Scientist: Which surface of the target does this nanobody cover?

Colleague: It covers a patch of strands and neighbouring loops, bordered by helix, on the UPF0102 protein DC011_03305 from the Bacteroidota/Chlorobiota group. The structures and binding effects are all computed, not measured, and may be mistaken.

Scientist: The target sequence is: MTTKQELGAIGEATAADYLVDKGWTLLEQNYHFEKSEVDLVAYDGFCIVFVEVKTRQSTEFGYPDEGLSDGQLRRIQKAGAAWIYERKMDPSPTRVDLIGIVMDPGSDLPPVIEHLEGVDR

The starting nanobody is: QVQLQESGGGLVQAGGSLRLSCAASGRTSGVFAMGWFRQAPGKEREFVATIILAIGLPYYTDSVKGRFTISRDNAKNTVYLQMNSLKPDDTAVYYCAASRSRNMVKMTESDFAYWGQGTQVTVSS

Predicted structure:
């Protein structure tokens, strides 16, 4: 039996590998600012992308098609702004993405990944 | 094939400054980051700084934060390391390195595929 914390960590690693495999650059993981956090920070070639990862074990109805609540989005944007503010880099546009992952860590079946780009738009 | 050429090393008094340059040539189109490692006599080579070329995002080892600044000029395929407030402990051979890895969360020597020949920096007291 996989704990909720263990499932989240596996999902974040899965999302990180997915982004690198599609040619993005992974810049940060598990960034915290005050009570806010960003699961992944990546560069897609155009934008700095702040990524929320939502993971669940497979069920007959379990897939991560939900969006972000307004509160979740505001917290990600706050942490993302802090991440940008503390760094000396070229100005870049930003966005927030959501990656939903459905997996069974005891199975050899591939995870189901749904990547929703620009959920802050 | 990427070739890296360092310059700017030398002898400097403690508290002084040096600026290292590294020019990249060859097939540079897949290089995502460039940076610097250093090796003091009798020690393992250690990470100093790297920069992501596309966005100018720098990363530093703790011992050089606030004293060293990495920058780049993409038009010249060149990165620079401005070293201020130098200490005798900064004495080392400084190596330029280039990476094709897109995972910058861990910065280890194995992520860098291309290396320069090194330039000596000596900081006297």
């Amino acid at each position: 039996m996989t704990t909720k914390q263990e499932l989240g960590a596996i999902g974040e690693a899965t999302a990180a590998d997915y982004l690198v495999d599609k040619g993005w650059t992974l810049l940060e993981q598990n960034y915290h600012f005050e009570k806010s956090e960003v699961d992944l920070v990546a560069y897609d070639g155009f934008c700095i992308v702040f990524v929320e990862v939502k993971t669940r074990q497979s069920t007959e109805f379990g897939y991560p098609d939900e969006g972000l609540s307004d509160g979740q989005l505001r917290r990600i944007q706050k942490a993302g702004a802090a991440w940008i503010y503390e760094r000396k880099m070229d100005p870049s546009p930003t966005r927030v993405d959501l990656i939903g992952i459905v997996m069974d860590p005891g199975s050899d079946l591939p995870p189901v990944i749904e990547h929703l780009e620009g959920v802050d738009r | 094939q990427v070739q890296l050429q360092e310059s700017g090393g030398g002898l400097v008094q403690a508290g002084g400054s040096l600026r290292l340059s590294c020019a990249a040539s060859g097939r540079t189109s897949g290089v995502f980051a460039m940076g610097w490692f250093r090796q003091a006599p009798g020690k393992e080579r250690e990470f100093v700084a790297t920069i992501i070329l596309a966005i100018g995002l720098p990363y530093y080892t703790d011992s050089v934060k606030g004293r060293f600044t990495i920058s780049r000029d993409n038009a010249k395929n060149t990165v620079y390391l401005q070293m201020n407030s130098l200490k005798p402990d900064d004495t080392a051979v400084y190596y330029c390195a280039a990476s094709r890895s897109r995972n910058m969360v861990k910065m280890t020597e194995s992520d860098f595929a291309y290396w320069g020949q090194g330039t000596q920096v000596t900081v006297s007291s």

How do they meet?

Colleague: Numbering each chain sequentially, the binder's CDR2 loop lies against target Leu27, Tyr43 and Met89, while CDR3 follows target Gly23 to Gln29. Each mutant changes the binder and is compared with the template, the best design so far.

Scientist: Does the mutant with Tyr59 to Glu and Met104 to Gln outperform the template?

Colleague: No, it is predicted to underperform. Tyr59 in CDR2 hydrogen-bonds to the backbone of target Leu27, whereas Glu finds no lasting partner. In CDR3, Met104's backbone bond to target Leu26 disappears, and Gln only grazes the surface. Binder Phe32 gains packing, but Ile55 and Arg102 lose some, suggesting that the whole interface shifts.

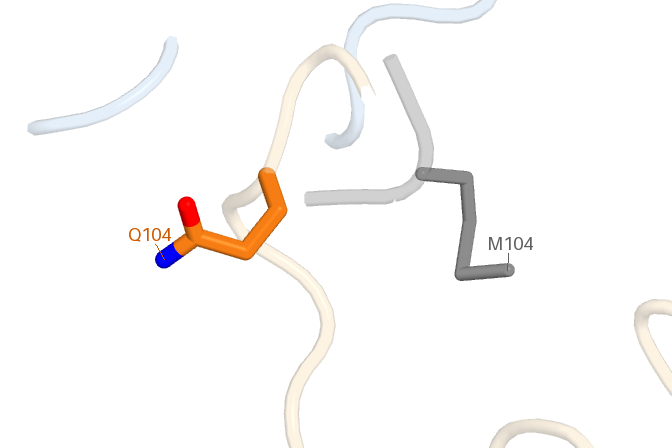
Met104 to Gln is shown with the old binder laid onto the new pose, old side chain gray and new orange; target residues, blue in close-ups, are too distant to appear. In every panel, a dashed line is a polar contact in that particular model; the description keeps to bonds found in a majority of the models.

Scientist: Would a mutant with Met104 to Leu and Met107 to Asn outcompete the template?

Colleague: Plausibly not; they look evenly matched. Leu104 keeps the backbone bond to target Leu26, which apparently does not require methionine. Position 107, also in CDR3, has no stable contact either way. Binder Arg102 adds a hydrogen bond to target Thr25 without evident benefit, and the template stays.

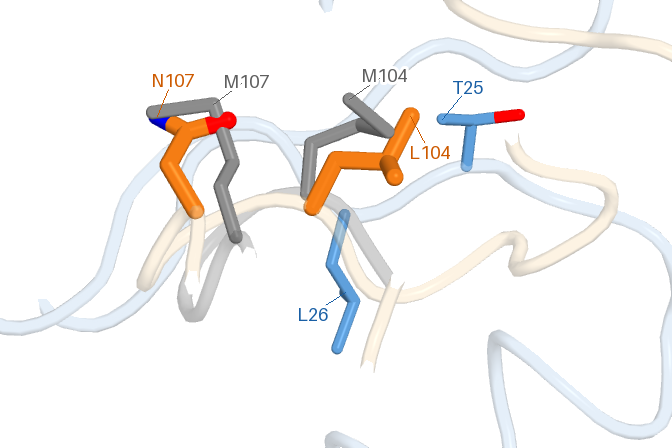
Met104 to Leu and Met107 to Asn appear with target Thr25 and Leu26.

Scientist: Would Ile55 to Tyr and Leu57 to Phe make the binder better?

Colleague: Probably not; it looks far worse. In CDR2, Ile55 rests against target Leu27, Tyr43 and Met89, and Leu57 against target Leu27, Trp83, Arg87 and Met89. Aromatic rings may be too bulky for this largely hydrophobic patch, though the mutant cannot be placed reliably enough to tell.

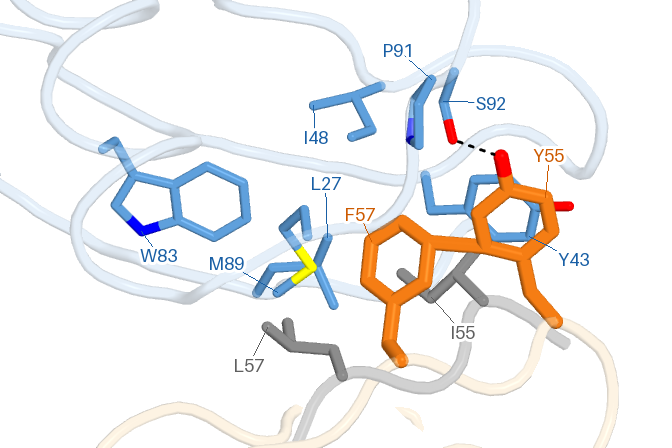
Ile55 to Tyr and Leu57 to Phe appear with target residues including Leu27, Tyr43, Trp83 and Met89.

Scientist: What consequence do Ala54 to Ile and Ile55 to Phe have for binding?

Colleague: Predicted binding becomes much weaker. Both original CDR2 residues touch target Tyr43, so enlarging them together could crowd its ring. That is an inference, since no dependable bound arrangement emerges.

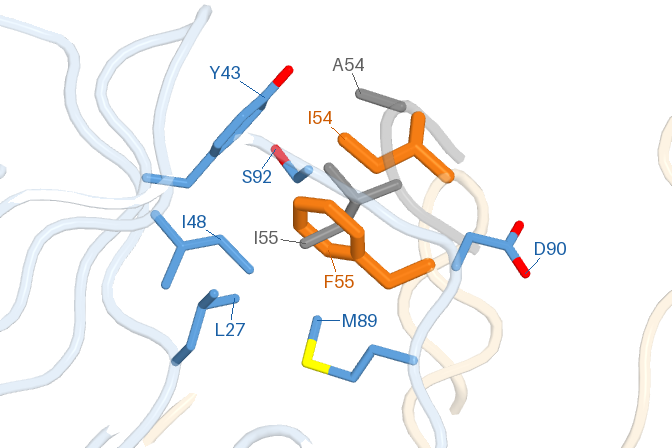
Ala54 to Ile and Ile55 to Phe appear with target residues including Leu27, Tyr43, Ile48 and Met89.

Scientist: Suppose I say Ile55 to Tyr with Arg102 to Trp would impair recognition. True?

Colleague: True, and severely so in the prediction. Arg102 in CDR3 lies along target Gly23, Trp24 and Thr25 and hydrogen-bonds to the Gly23 backbone. Rigid Trp may not reproduce that flexible reach, but position 55 also carries a ring again. The new contacts are uncertain, and either change could be responsible.

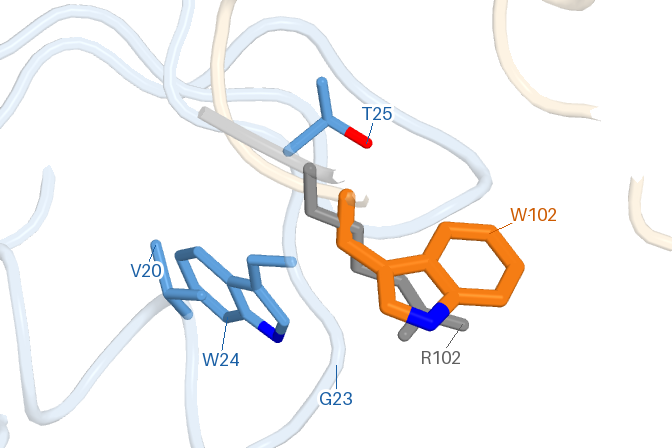
Arg102 to Trp, laid onto the earlier design's pose, appears with target Val20, Gly23, Trp24 and Thr25.

Scientist: Do Gly56 to Pro and Arg102 to Ser improve complementarity?

Colleague: No, modelled binding worsens greatly, leaving the binder's position unresolved. Gly56 only brushes target Lys88 and Met89, but its flexibility may let CDR2 adopt a shape that proline forbids. Ser is also probably too short to replace arginine's bond to target Gly23.

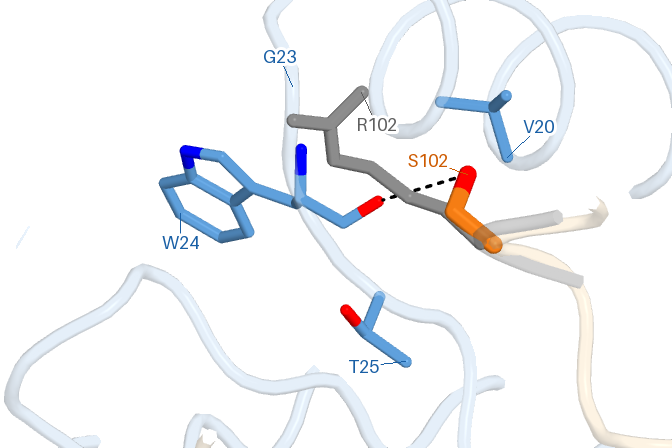
Arg102 to Ser appears with target Val20, Gly23, Trp24 and Thr25.

Scientist: Does Gly56 to Glu with Met104 to Ile outperform the template?

Colleague: No, it is predicted to fall far behind. Glu adds bulk and charge between two CDR2 residues that contact the target, while Ile branches close to the backbone that bonds to target Leu26. Either might distort its loop, but there is no trustworthy complex to show it.

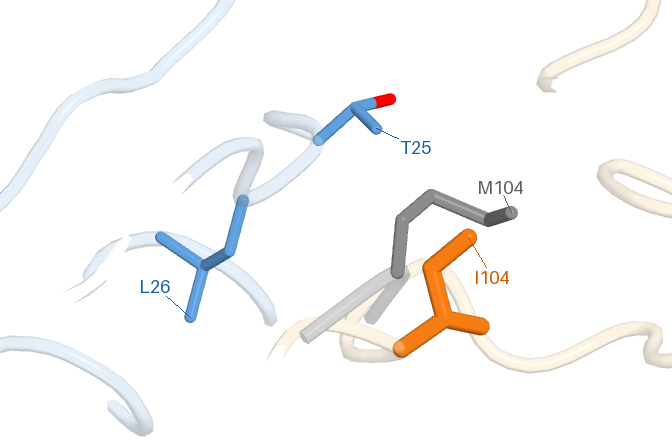
Met104 to Ile appears with target Thr25 and Leu26.

Scientist: Would a mutant with Gly56 to Ile and Leu57 to Ser outcompete the template?

Colleague: No, plausibly it would lose by a wide margin. Small, polar Ser is unlikely to fill leucine's place against target Leu27, Trp83 and Met89, and glycine's freedom is lost again. How this mutant would sit is unclear.

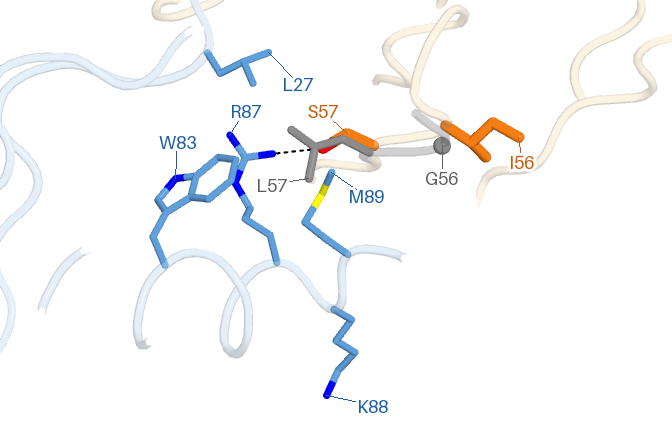
Gly56 to Ile and Leu57 to Ser appear with target Leu27, Trp83, Arg87, Lys88 and Met89.

Scientist: Would Ala54 to Ser and Arg102 to Leu make a better binder?

Colleague: Probably not; it looks much worse and finds no convincing placement. Ser puts a hydroxyl where alanine meets target Tyr43, and leucine's side chain cannot hydrogen-bond to target Gly23. Suspicion falls on losing Arg102, although no mutant isolates that change.

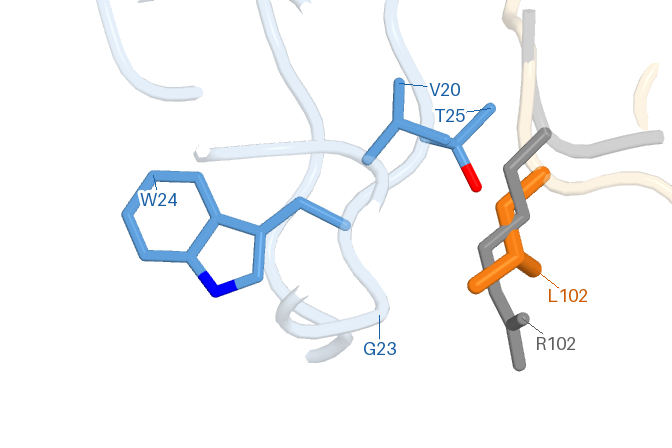
Arg102 to Leu, laid onto the earlier design's pose, appears with target Val20, Gly23, Trp24 and Thr25.

Scientist: What do Tyr59 to Phe and Val105 to His do to binding?

Colleague: It is expected to become far weaker. Phe lacks the hydroxyl that tyrosine offers the backbone of target Leu27. Val105 in CDR3 nestles against target Leu26, Glu28 and Gln29, where the larger, more polar His may fit poorly. The mutant's own contacts remain undetermined.

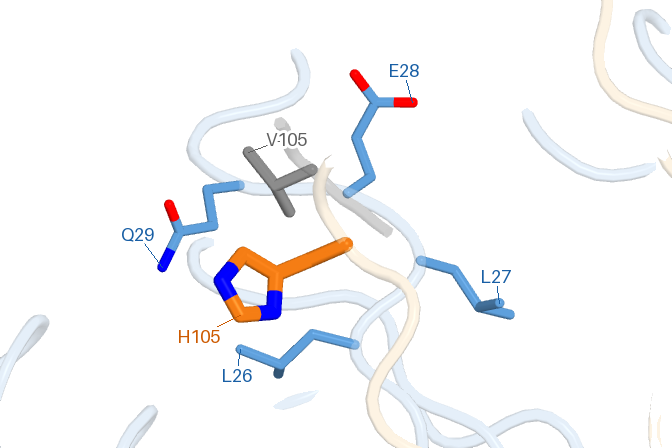
Val105 to His appears with target Leu26, Leu27, Glu28 and Gln29.

Scientist: Suppose I say Ile52 to Val with Ala113 to Asp would impair recognition. True?

Colleague: Not true; predicted recognition improves greatly. Ile52 in CDR2 skims target Thr25 and Leu27, and the smaller Val skims only Leu27. Position 113 in CDR3 makes no persistent contact as Ala or Asp. The contacts do not explain the gain, and neither change can be credited alone. Both enter the template.

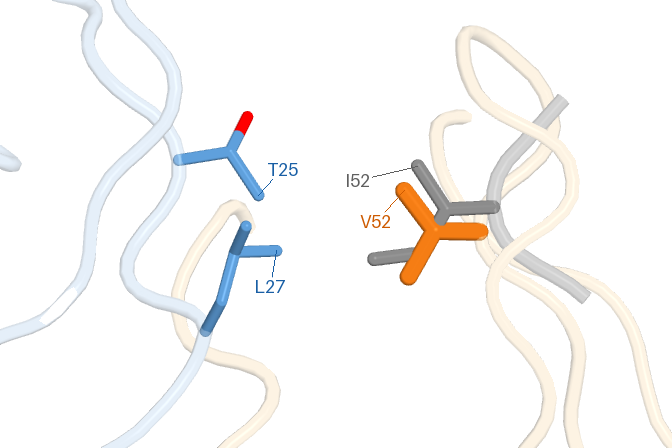
Ile52 to Val appears with target Thr25 and Leu27.

Scientist: Do Leu57 to Ile and Asn103 to Gly improve the fit at the interface?

Colleague: No, computed binding worsens sharply, with no well-defined complex. Ile is as hydrophobic as Leu but branches earlier, which may not suit the patch around target Trp83. Gly removes the side chain at a position touching target Leu26 and may loosen CDR3.

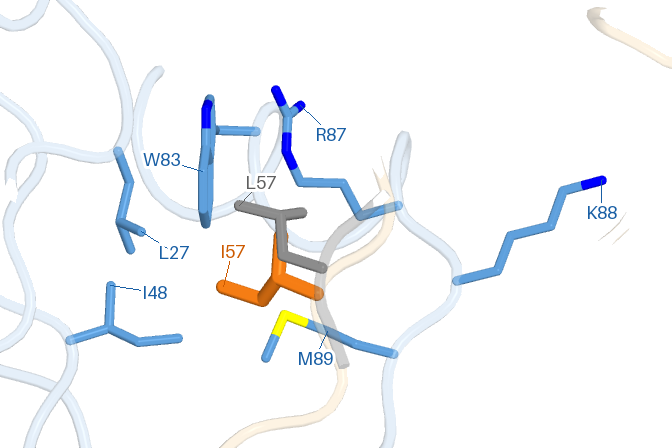
Leu57 to Ile appears with target residues including Leu27, Trp83, Arg87 and Met89.

Scientist: Does Phe32 to Ile with Val52 to Phe outperform the template?

Colleague: Yes, it is predicted to outperform it. Where Val52 hardly reaches target Leu27, Phe lies against target Thr25, Leu27 and Tyr43, plausibly filling spare room with its ring. Position 32 in CDR1 goes from no stable contact to a light touch on target Thr25. Binder Ile55 trades target Leu27 and Met89 for Ile48, and binder Met104 loses packing against target Thr25. The ring is a tempting explanation, but the changes come together, and both are carried forward.

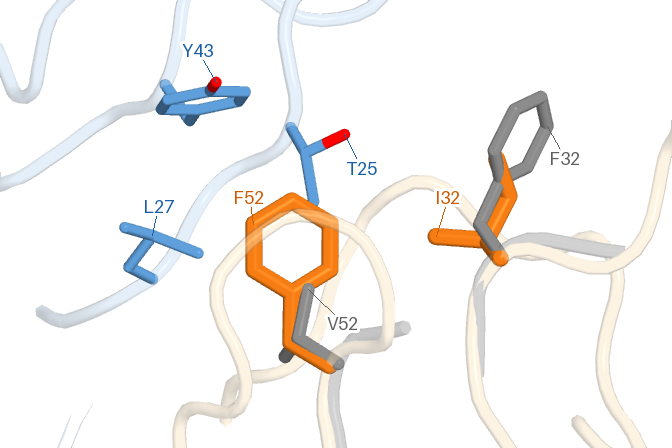
Phe32 to Ile and Val52 to Phe appear with target Thr25, Leu27 and Tyr43.

Scientist: Would a mutant with Tyr59 to Ser and Arg102 to Glu outcompete this template?

Colleague: No, plausibly it would lose heavily. The original side chains hydrogen-bond to the target backbone at Leu27 and Gly23. Ser probably cannot reach, and negatively charged Glu cannot donate a hydrogen bond as Arg does. Without a reliable placement, this remains inference.

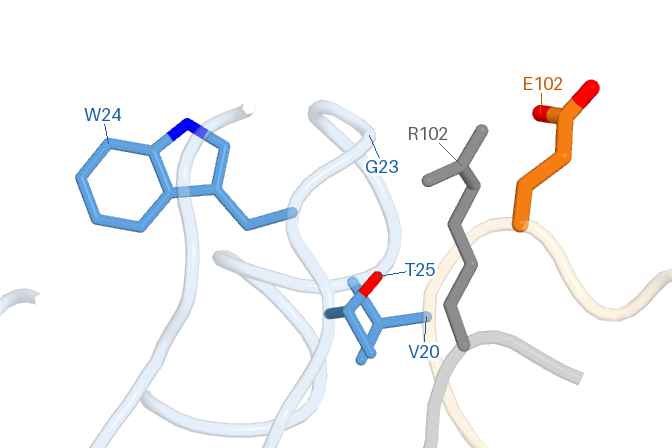
Arg102 to Glu, laid onto the earlier design's pose, appears with target Val20, Gly23, Trp24 and Thr25.

Scientist: Would Phe52 to Leu and Tyr59 to His make the binder better?

Colleague: Probably not; it looks far worse. Leu52 keeps target Thr25 but loses Leu27 and Tyr43, and His59 drops the bond to the target's Leu27 backbone. Binder Ala54, Ile55 and Met104 also lose packing against target Tyr43, Ile48 and Leu27, respectively. The shorter side chains may together leave the interface less well seated.

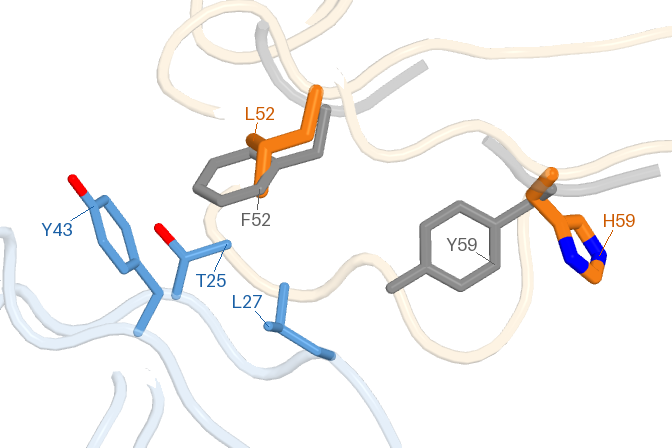
Phe52 to Leu and Tyr59 to His appear with target Thr25, Leu27 and Tyr43.

Scientist: Which design comes out best overall?

Colleague: The one that differs from the start by Phe32 to Ile, Ile52 to Phe and Ala113 to Asp. It is predicted to bind far better than the starting nanobody, with a confidently modelled interface.

Its sequence is: QVQLQESGGGLVQAGGSLRLSCAASGRTSGVIAMGWFRQAPGKEREFVATIFLAIGLPYYTDSVKGRFTISRDNAKNTVYLQMNSLKPDDTAVYYCAASRSRNMVKMTESDFDYWGQGTQVTVSS

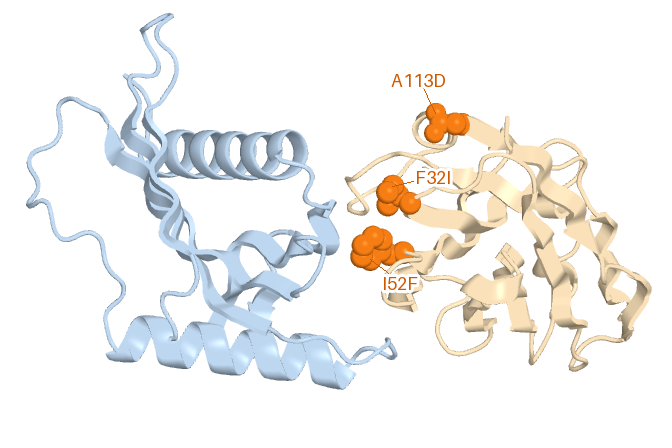
The final complex shows the target in pale blue and the binder in pale orange, with side chains that differ from the start as orange spheres.

Scientist: So what does this target want from a binder?

Colleague: The predictions favor a closely fitted, hydrophobic CDR2. That means aromatic Phe52 over target Thr25, Leu27 and Tyr43, small Ala54 and aliphatic Ile55 beside target Tyr43, and Leu57 against target Trp83 and Met89. Binder Ile32 and Asp113 accompany the gains without a clear interface role.

Around that core, they favor long hydrogen-bond donors, binder Tyr59 and Arg102, reaching the target backbone. Backbone bonds join binder Arg102 and Met104 to target Leu26, with Leu tolerated at 104, while binder Asn103 and compact Val105 cover the same residue. Target Asp90 takes a backbone bond from binder Ile55 and a salt bridge from framework Arg72.

The predictions discourage rings at 55, replacing Gly56 or Leu57, and giving up Tyr59 or Arg102. Because every mutant carries paired changes, these cautions are firmer for the combinations than for any single position.